# Binder substitutions at the interface with a Rieske domain-containing protein

The target was a Rieske domain-containing protein.

Target sequence: MKLLTEDADLRCAHELGKVSVDASQGWVRVEGRRVLVARDPERCTISGCPNYGPTIKPCTTTLAVRTGYSALVRIDGHRICLDTVIGLTDGTPPGTVQYQVRDSGQHFVRQRRA

Starting minibinder sequence: DNQKEMLKKLNKILKNPSDKDETFNFKLKKSKASIVVKKGIVYIYIDGGVILEIIKRKGVTYELNELEFD

The two are predicted to dock like this:
Amino acid sequence: MKLLTEDADLRCAHELGKVSVDASQGWVRVEGRRVLVARDPERCTISGCPNYGPTIKPCTTTLAVRTGYSALVRIDGHRICLDTVIGLTDGTPPGTVQYQVRDSGQHFVRQRRA
Amino acid sequence: DNQKEMLKKLNKILKNPSDKDETFNFKLKKSKASIVVKKGIVYIYIDGGVILEIIKRKGVTYELNELEFD
Repeated sequence: MKLLTEDADLRCAHELGKVSVDASQGWVRVEGRRVLVARDPERCTISGCPNYGPTIKPCTTTLAVRTGYSALVRIDGHRICLDTVIGLTDGTPPGTVQYQVRDSGQHFVRQRRA
Repeated sequence: DNQKEMLKKLNKILKNPSDKDETFNFKLKKSKASIVVKKGIVYIYIDGGVILEIIKRKGVTYELNELEFD
């Protein structure tokens, strides 16, 4: 499981919706990029989701992460994000549309499987 | 396992309040690694490239023992 940096590519289930993620901590960097911690992927803007119509709201915002925060690795008490991050978007149908990691933003640092 | 030894050293450095400049060298399976402490920043080099940087700061805690490097 790879840790995420601020260069991570997170996408809605429709694939073209790109999450604008920012790192909240600046103490740890991988390849010069800040590591993402818990809540960094949440409440982010999604741009470019093509899934819209008369009764269909496209993905525009990330909601709470459901899985993918590390139970083992922490920075200043905050769990790091792993490439297993999955959460829901605000897209139609409500409560069903996911976002997930397409690329971690780095390929050198992993967490060992617990 | 030299990677585990490197991580043990890294965590010891991060818990130590000293800001002394130091370098430690390790032999991994496919690479050479070093931990460099310089001006309060901890760097991990693998084959001469900086992979990980940690600002060593009082009051900031790190739990990094379960990391692995390629």

All structures and effects described here were predicted by computation, and none was verified by measurement.

## The binder's tail and edge strands

The first variant carried E68Q in the binder's C-terminal tail. Glu68 formed a backbone hydrogen bond with target Arg110 and lay against target Arg112. The substitution was predicted to improve binding, and this variant became the reference. Gln68 kept those contacts and also rested against Arg110. Charge alone would have favored glutamate beside arginines, but Glu68 had made no salt bridge, so a neutral side chain may have been easier to shield from water there.

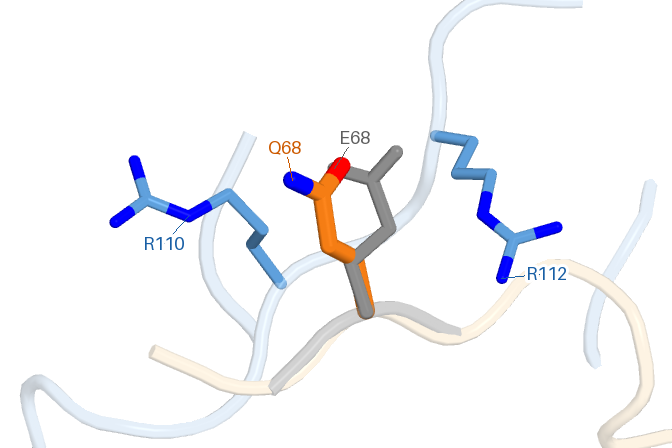
E68Q beside target Arg110 and Arg112, with the old side chain in gray, the new one in orange and target residues in blue. Each close-up shows one of several predicted models, with close polar atoms joined by dashes; only those that persist from model to model count as bonds in the text.

Next came I54L, at a binder strand position that touched target Val28. The modelled interaction got much weaker, and Ile54 stayed. Leucine still reached Val28, so the contacts did not explain the loss. Isoleucine branches at its β-carbon and favors strands more than leucine does, which may have mattered along with its exact shape.

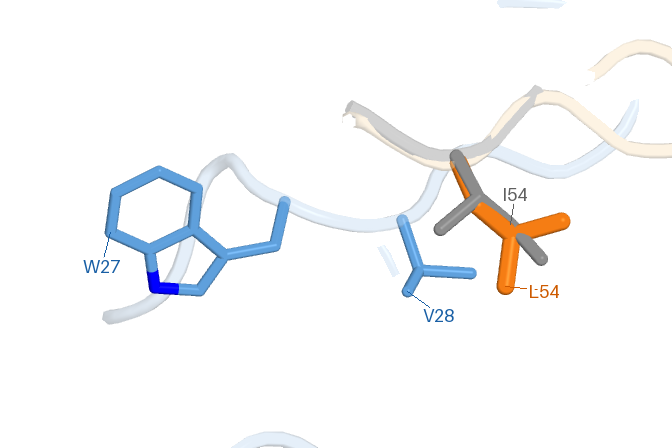
I54L with target Trp27 and Val28.

E53Y and E63W were tested together. Binder Glu53 made a backbone hydrogen bond with target Arg29, while Glu63 bonded to the backbone of target Arg74 and lay alongside that residue. The pair was predicted to impair binding and was dropped. Both backbone bonds survived, and each new ring leaned on its arginine. Losing negative charge near these arginines was a plausible cause, though this variant could not separate the two substitutions.

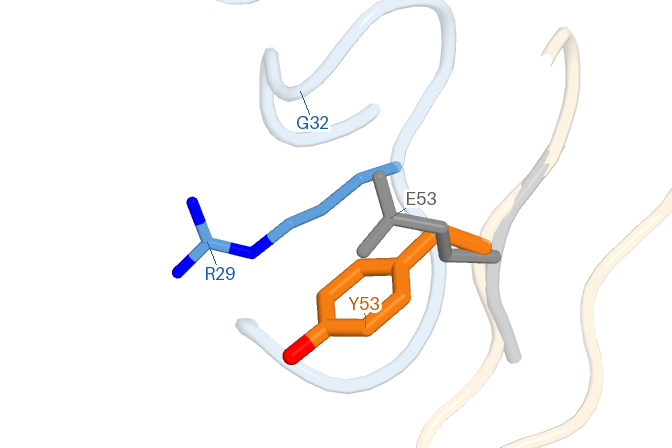
E53Y with target Arg29 and Gly32.

E63Y then changed only the glutamate beside target Arg74. It was predicted to destabilize the complex severely, so the reference stood. Tyr63 retained the backbone bond and the contact with Arg74, as tryptophan had. Both variants were consistent with a preference for an acidic side chain here, even without a salt bridge. Why the single substitution fared worse than the pair was unclear.

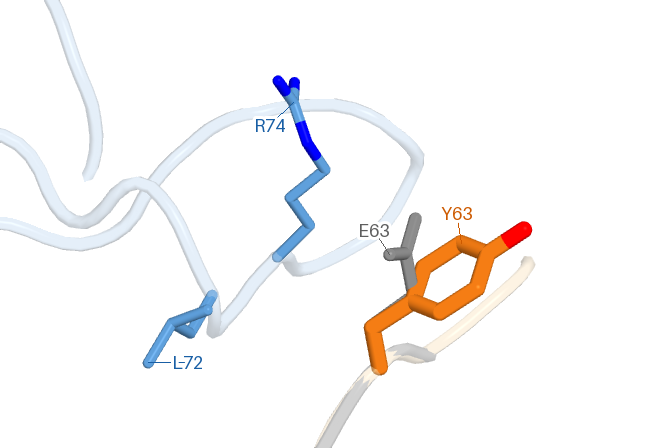
E63Y with target Leu72 and Arg74.

## The binder's loop positions

E66I replaced a tail glutamate that touched target Leu72 and shared a backbone hydrogen bond with target Arg112. Predicted binding was greatly impaired, and Glu66 was kept. Ile66 preserved those interactions and also reached target Val73 and Gln111, so broader contact was no guarantee of benefit. The arginine-rich end of the target probably suited a carboxylate at this position better than a branched hydrocarbon.

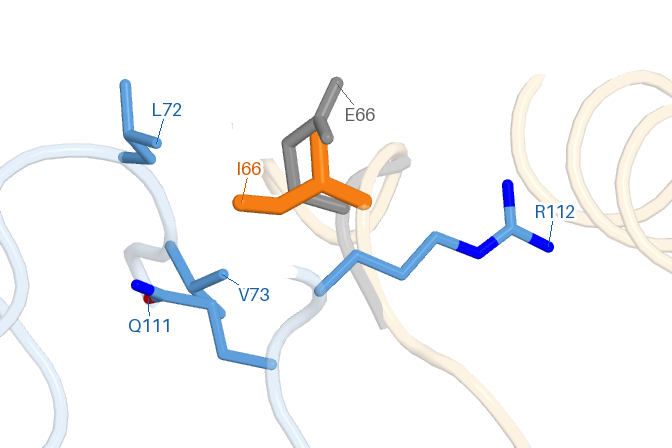
E66I among target Leu72, Val73, Gln111 and Arg112.

V60R altered the loop between the binder's contacting strands, where Val60 sat against target Trp27 and Asp76. The modelled interaction became far weaker, and the variant was set aside. Arg60 touched both residues and even formed a salt bridge with Asp76. That bridge may not have repaid the cost of confining a long, charged side chain where a compact valine had fitted.

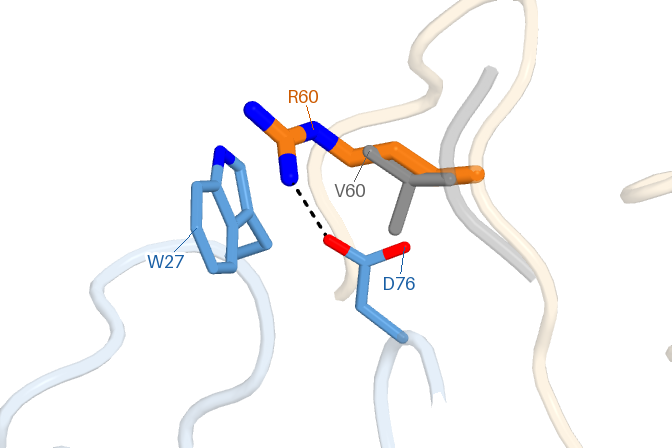
V60R with target Trp27 and Asp76.

Another variant combined I54R and L67F. Binder Ile54 contacted target Val28, while Leu67 nestled among target Leu3, Val73 and Val109 and made a hydrogen bond from its backbone to Arg112. The combination was predicted to destabilize the complex greatly and was rejected. The binder could not be placed reliably, leaving no new contacts to interpret. A charge beside Val28 or a bulky ring in the hydrophobic patch could each have been responsible.

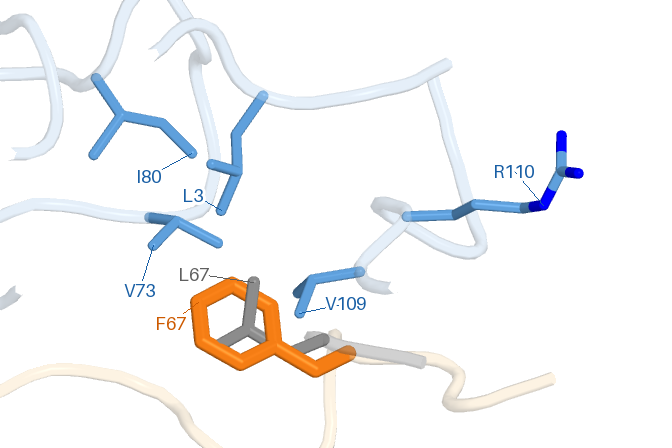
L67F with target Leu3, Val73, Ile80, Val109 and Arg110.

L7E and Q68R paired a helix substitution with one in the tail. Binder Leu7 only grazed target Arg112, whereas Gln68 lay against Arg110 and Arg112 and bonded to the Arg110 backbone. The modelled interaction weakened sharply, and neither substitution was retained. Glu7 had no consistent target contact, and Arg68 kept the glutamine's contacts. Elsewhere, binder Asn65 gained hydrogen bonds and contact with target Leu72, while binder Leu67 lost target Val109. Repulsion among the arginines was a possible cause, but so was disturbance of the binder's helix by Glu7.

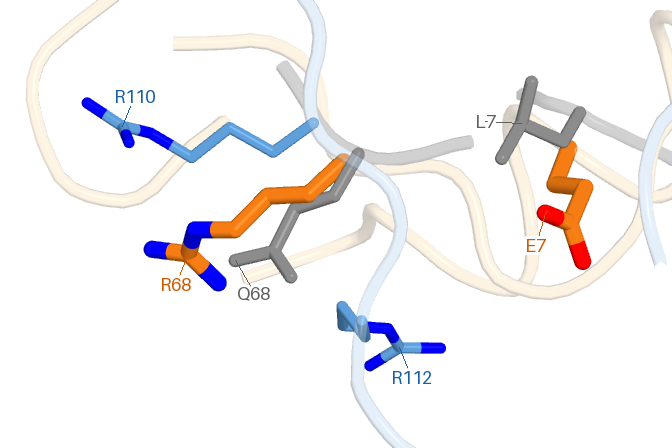
Q68R and L7E with target Arg110 and Arg112.

## The target's valines and C-terminal segment

L52M changed a binder strand residue that only brushed target Val28, Arg29 and Val30. It was predicted to stabilize the complex and joined E68Q in the reference. Met52 made firmer contact with Val28. Its longer, unbranched side chain probably reached a hydrophobic surface that leucine could not cover well.

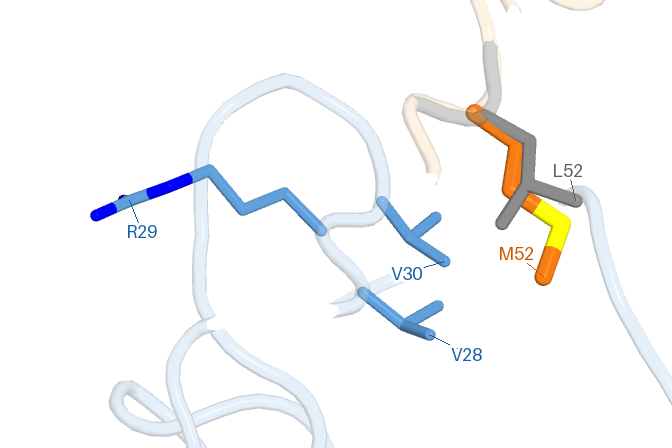
L52M with target Val28, Arg29 and Val30.

Q68M returned to the glutamine lying against target Arg110 and Arg112. Predicted binding was essentially unchanged, so Gln68 remained. Met68 held the backbone bond to Arg110 and the contact with Arg112, but no longer rested against Arg110. This suggested that the earlier benefit of glutamine owed more to its neutrality than to its amide or its extra contact.

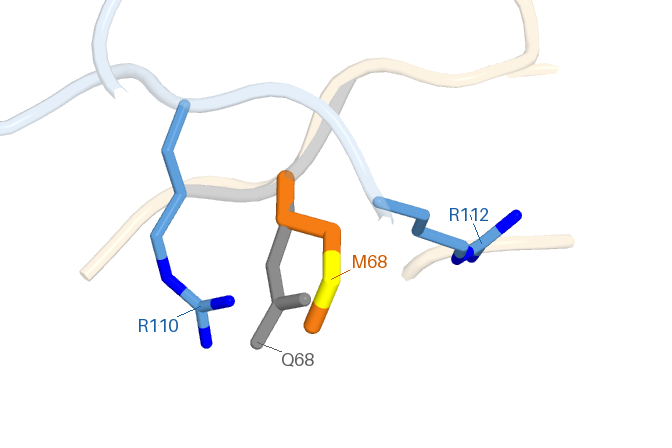
Q68M with target Arg110 and Arg112.

L64F and D70Q came together. Binder Leu64 made only marginal contact with target Val73 and Arg74. Asp70, the binder's terminal residue, touched target Phe108, bonded to its backbone and formed a salt bridge with Arg110. The modelled interaction got stronger, and both substitutions entered the reference.

Phe64 settled against Val73. Gln70 kept the backbone bond, gave up the other contact with Phe108 and exchanged the salt bridge for a hydrogen bond to Arg110. Binder Glu66 also gained contact with target Gln111 and lost its backbone bond to Arg112. Better coverage of Val73 was a reasonable explanation, but neither substitution was tested alone.

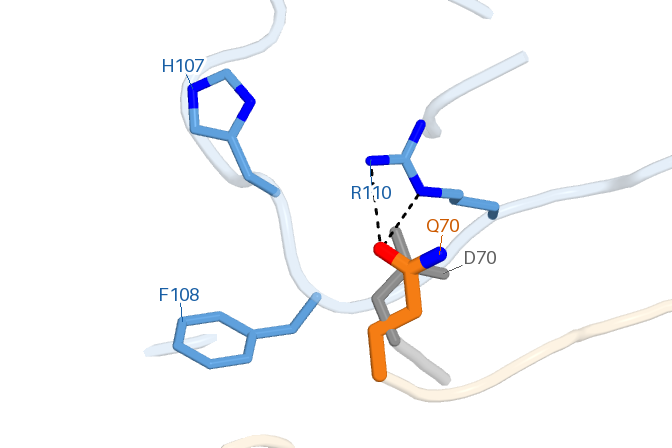
D70Q with target His107, Phe108 and Arg110.

## Backbone pairing and the neighboring side chains

N65G removed the side chain of a binder residue that lay against target Leu72 and hydrogen-bonded to its backbone. This was predicted to impair binding, and Asn65 stayed. The binder adopted a different pose, with Gly65 bonding to the backbone of target Trp27. Glycine's flexibility may have loosened the start of the tail, although the changed pose made any local explanation uncertain.

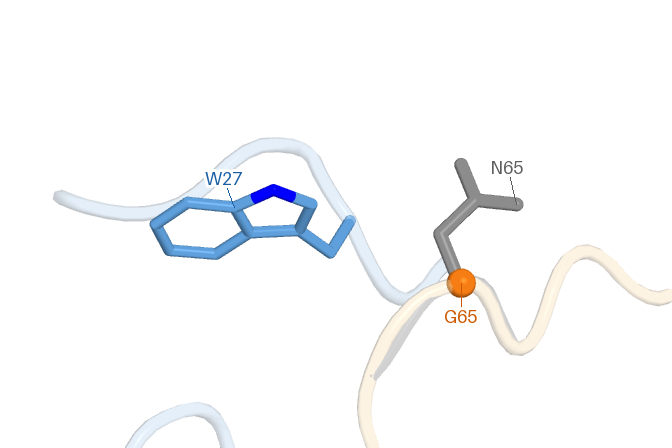
N65G with target Trp27, showing the old binder superimposed on the new pose.

E53N replaced the glutamate whose backbone paired with target Arg29. The modelled interaction was about as strong as before, and the reference kept Glu53. Asn53 made the same backbone bond, so the negative charge seemed dispensable here. That made charge loss at position 53 a less likely explanation for the earlier E53Y and E63W result.

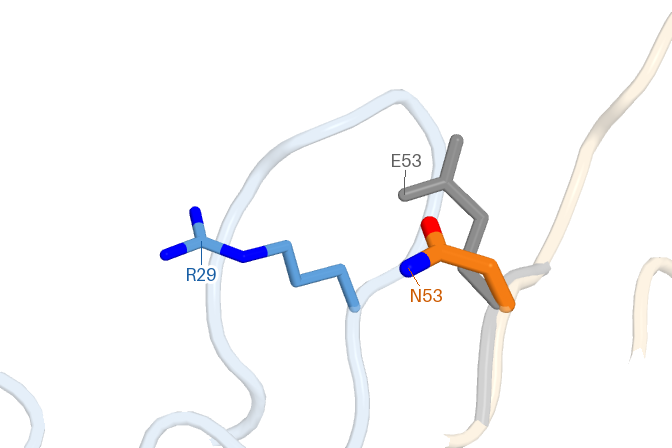
E53N with target Arg29.

M52Y and V60Y placed tyrosines at separate sites. In the reference at this stage, binder Met52 contacted target Val30 and Val109, and Val60 contacted target Trp27 and Asp76. The pair was predicted to impair binding severely and was discarded. Both tyrosines kept those partners, and Tyr52 added target Val28. However, binder Tyr62 lost target Trp27, and binder Glu66 lost target Gln111. One or both rings may have displaced other parts of the interface.

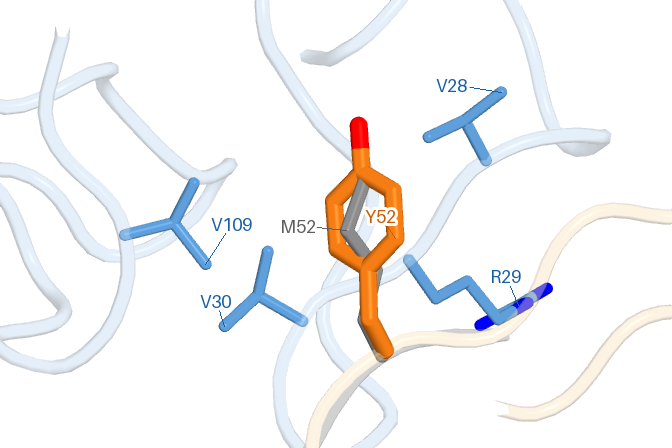
M52Y among target Val28, Arg29, Val30 and Val109.

F64Y added a hydroxyl to the binder ring resting on target Val73. The modelled complex was strongly destabilized, so Phe64 was retained. Tyr64 scarcely reached Val73, and binder Met52, Tyr62 and Glu66 lost their contacts with target Val109, Ile75 and Gln111, respectively. A hydroxyl is costly to bury without a hydrogen-bonding partner, and it probably shifted the ring and its neighbors away from the hydrophobic surface.

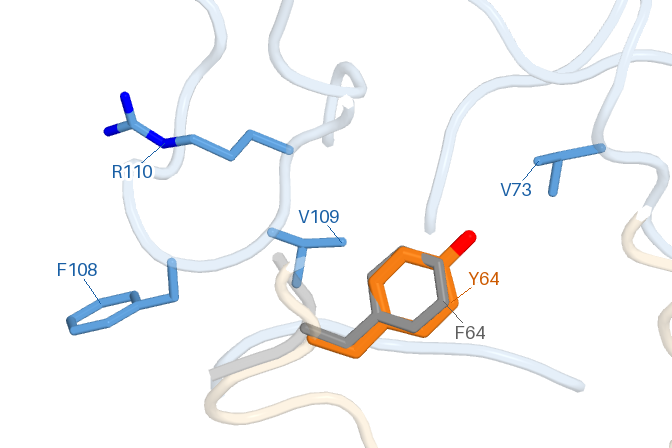
F64Y with target Val73, Phe108, Val109 and Arg110, showing the old binder superimposed on the new pose.

T61H changed a binder loop residue joined to target Asp76 by a backbone hydrogen bond. Predicted binding hardly moved, and Thr61 was left in place. His61 made the same bond, which suggested that this position contributed mainly through its backbone.

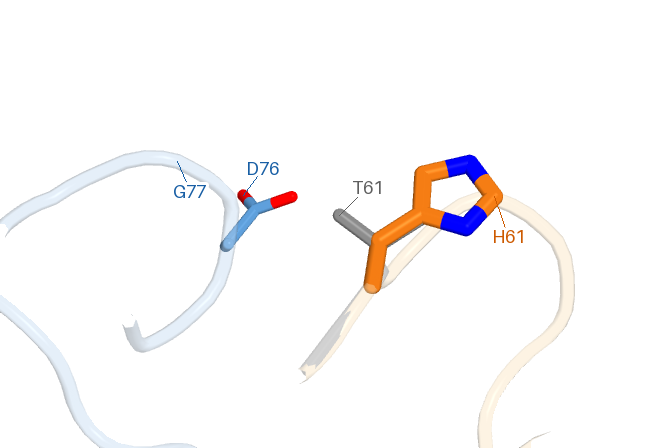
T61H with target Asp76 and Gly77.

## The whole interface

The best design carried L52M, L64F, E68Q and D70Q, and was predicted to bind far better than the starting sequence, with a confidently modelled interface.

Its sequence: DNQKEMLKKLNKILKNPSDKDETFNFKLKKSKASIVVKKGIVYIYIDGGVIMEIIKRKGVTYEFNELQFQ

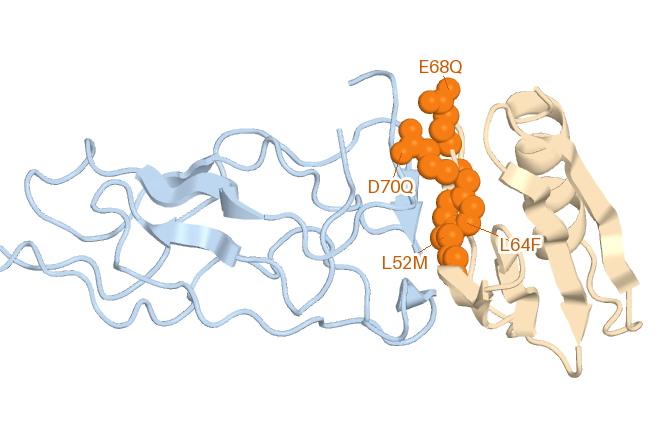
The whole final complex, with the target in pale blue, the binder in pale orange and side chains that differ from the start as orange spheres.

The predictions favored an extended binder that paired its backbone with several target segments: binder residues 51–55 with target Trp27 to Glu31, residues 61–65 with Leu72 to Asp76, and residues 68–70 with Phe108 to Arg110. Positions 53 and 61, which engaged through backbone alone, tolerated asparagine and histidine, respectively.

The target's hydrophobic surface favored closely fitted nonpolar side chains: flexible Met52 at target Val30 and Val109, β-branched Ile54 at Val28, compact Val60 at Trp27, and Phe64 at Val73. Binder Ile51, Ile55, Tyr62, Leu67 and Phe69 also covered hydrophobic residues, though none was varied alone. Near the target's arginines, the preferred charge depended on position, with glutamate at 63 and 66, a neutral residue at 68, and glutamine at 70 when accompanied by Phe64.

The predictions disfavored leucine at 54, arginine at 60, tyrosine at 63 or 64, glycine at 65 and isoleucine at 66. Arginine at 54 or 68, glutamate at 7, tryptophan at 63 and aromatic rings at 52, 53, 60 or 67 were suspect only as members of unfavorable pairs. Overall, the predictions favored side chains that fitted the hydrophobic surface and preserved the backbone pairing over those that merely added contacts or a salt bridge.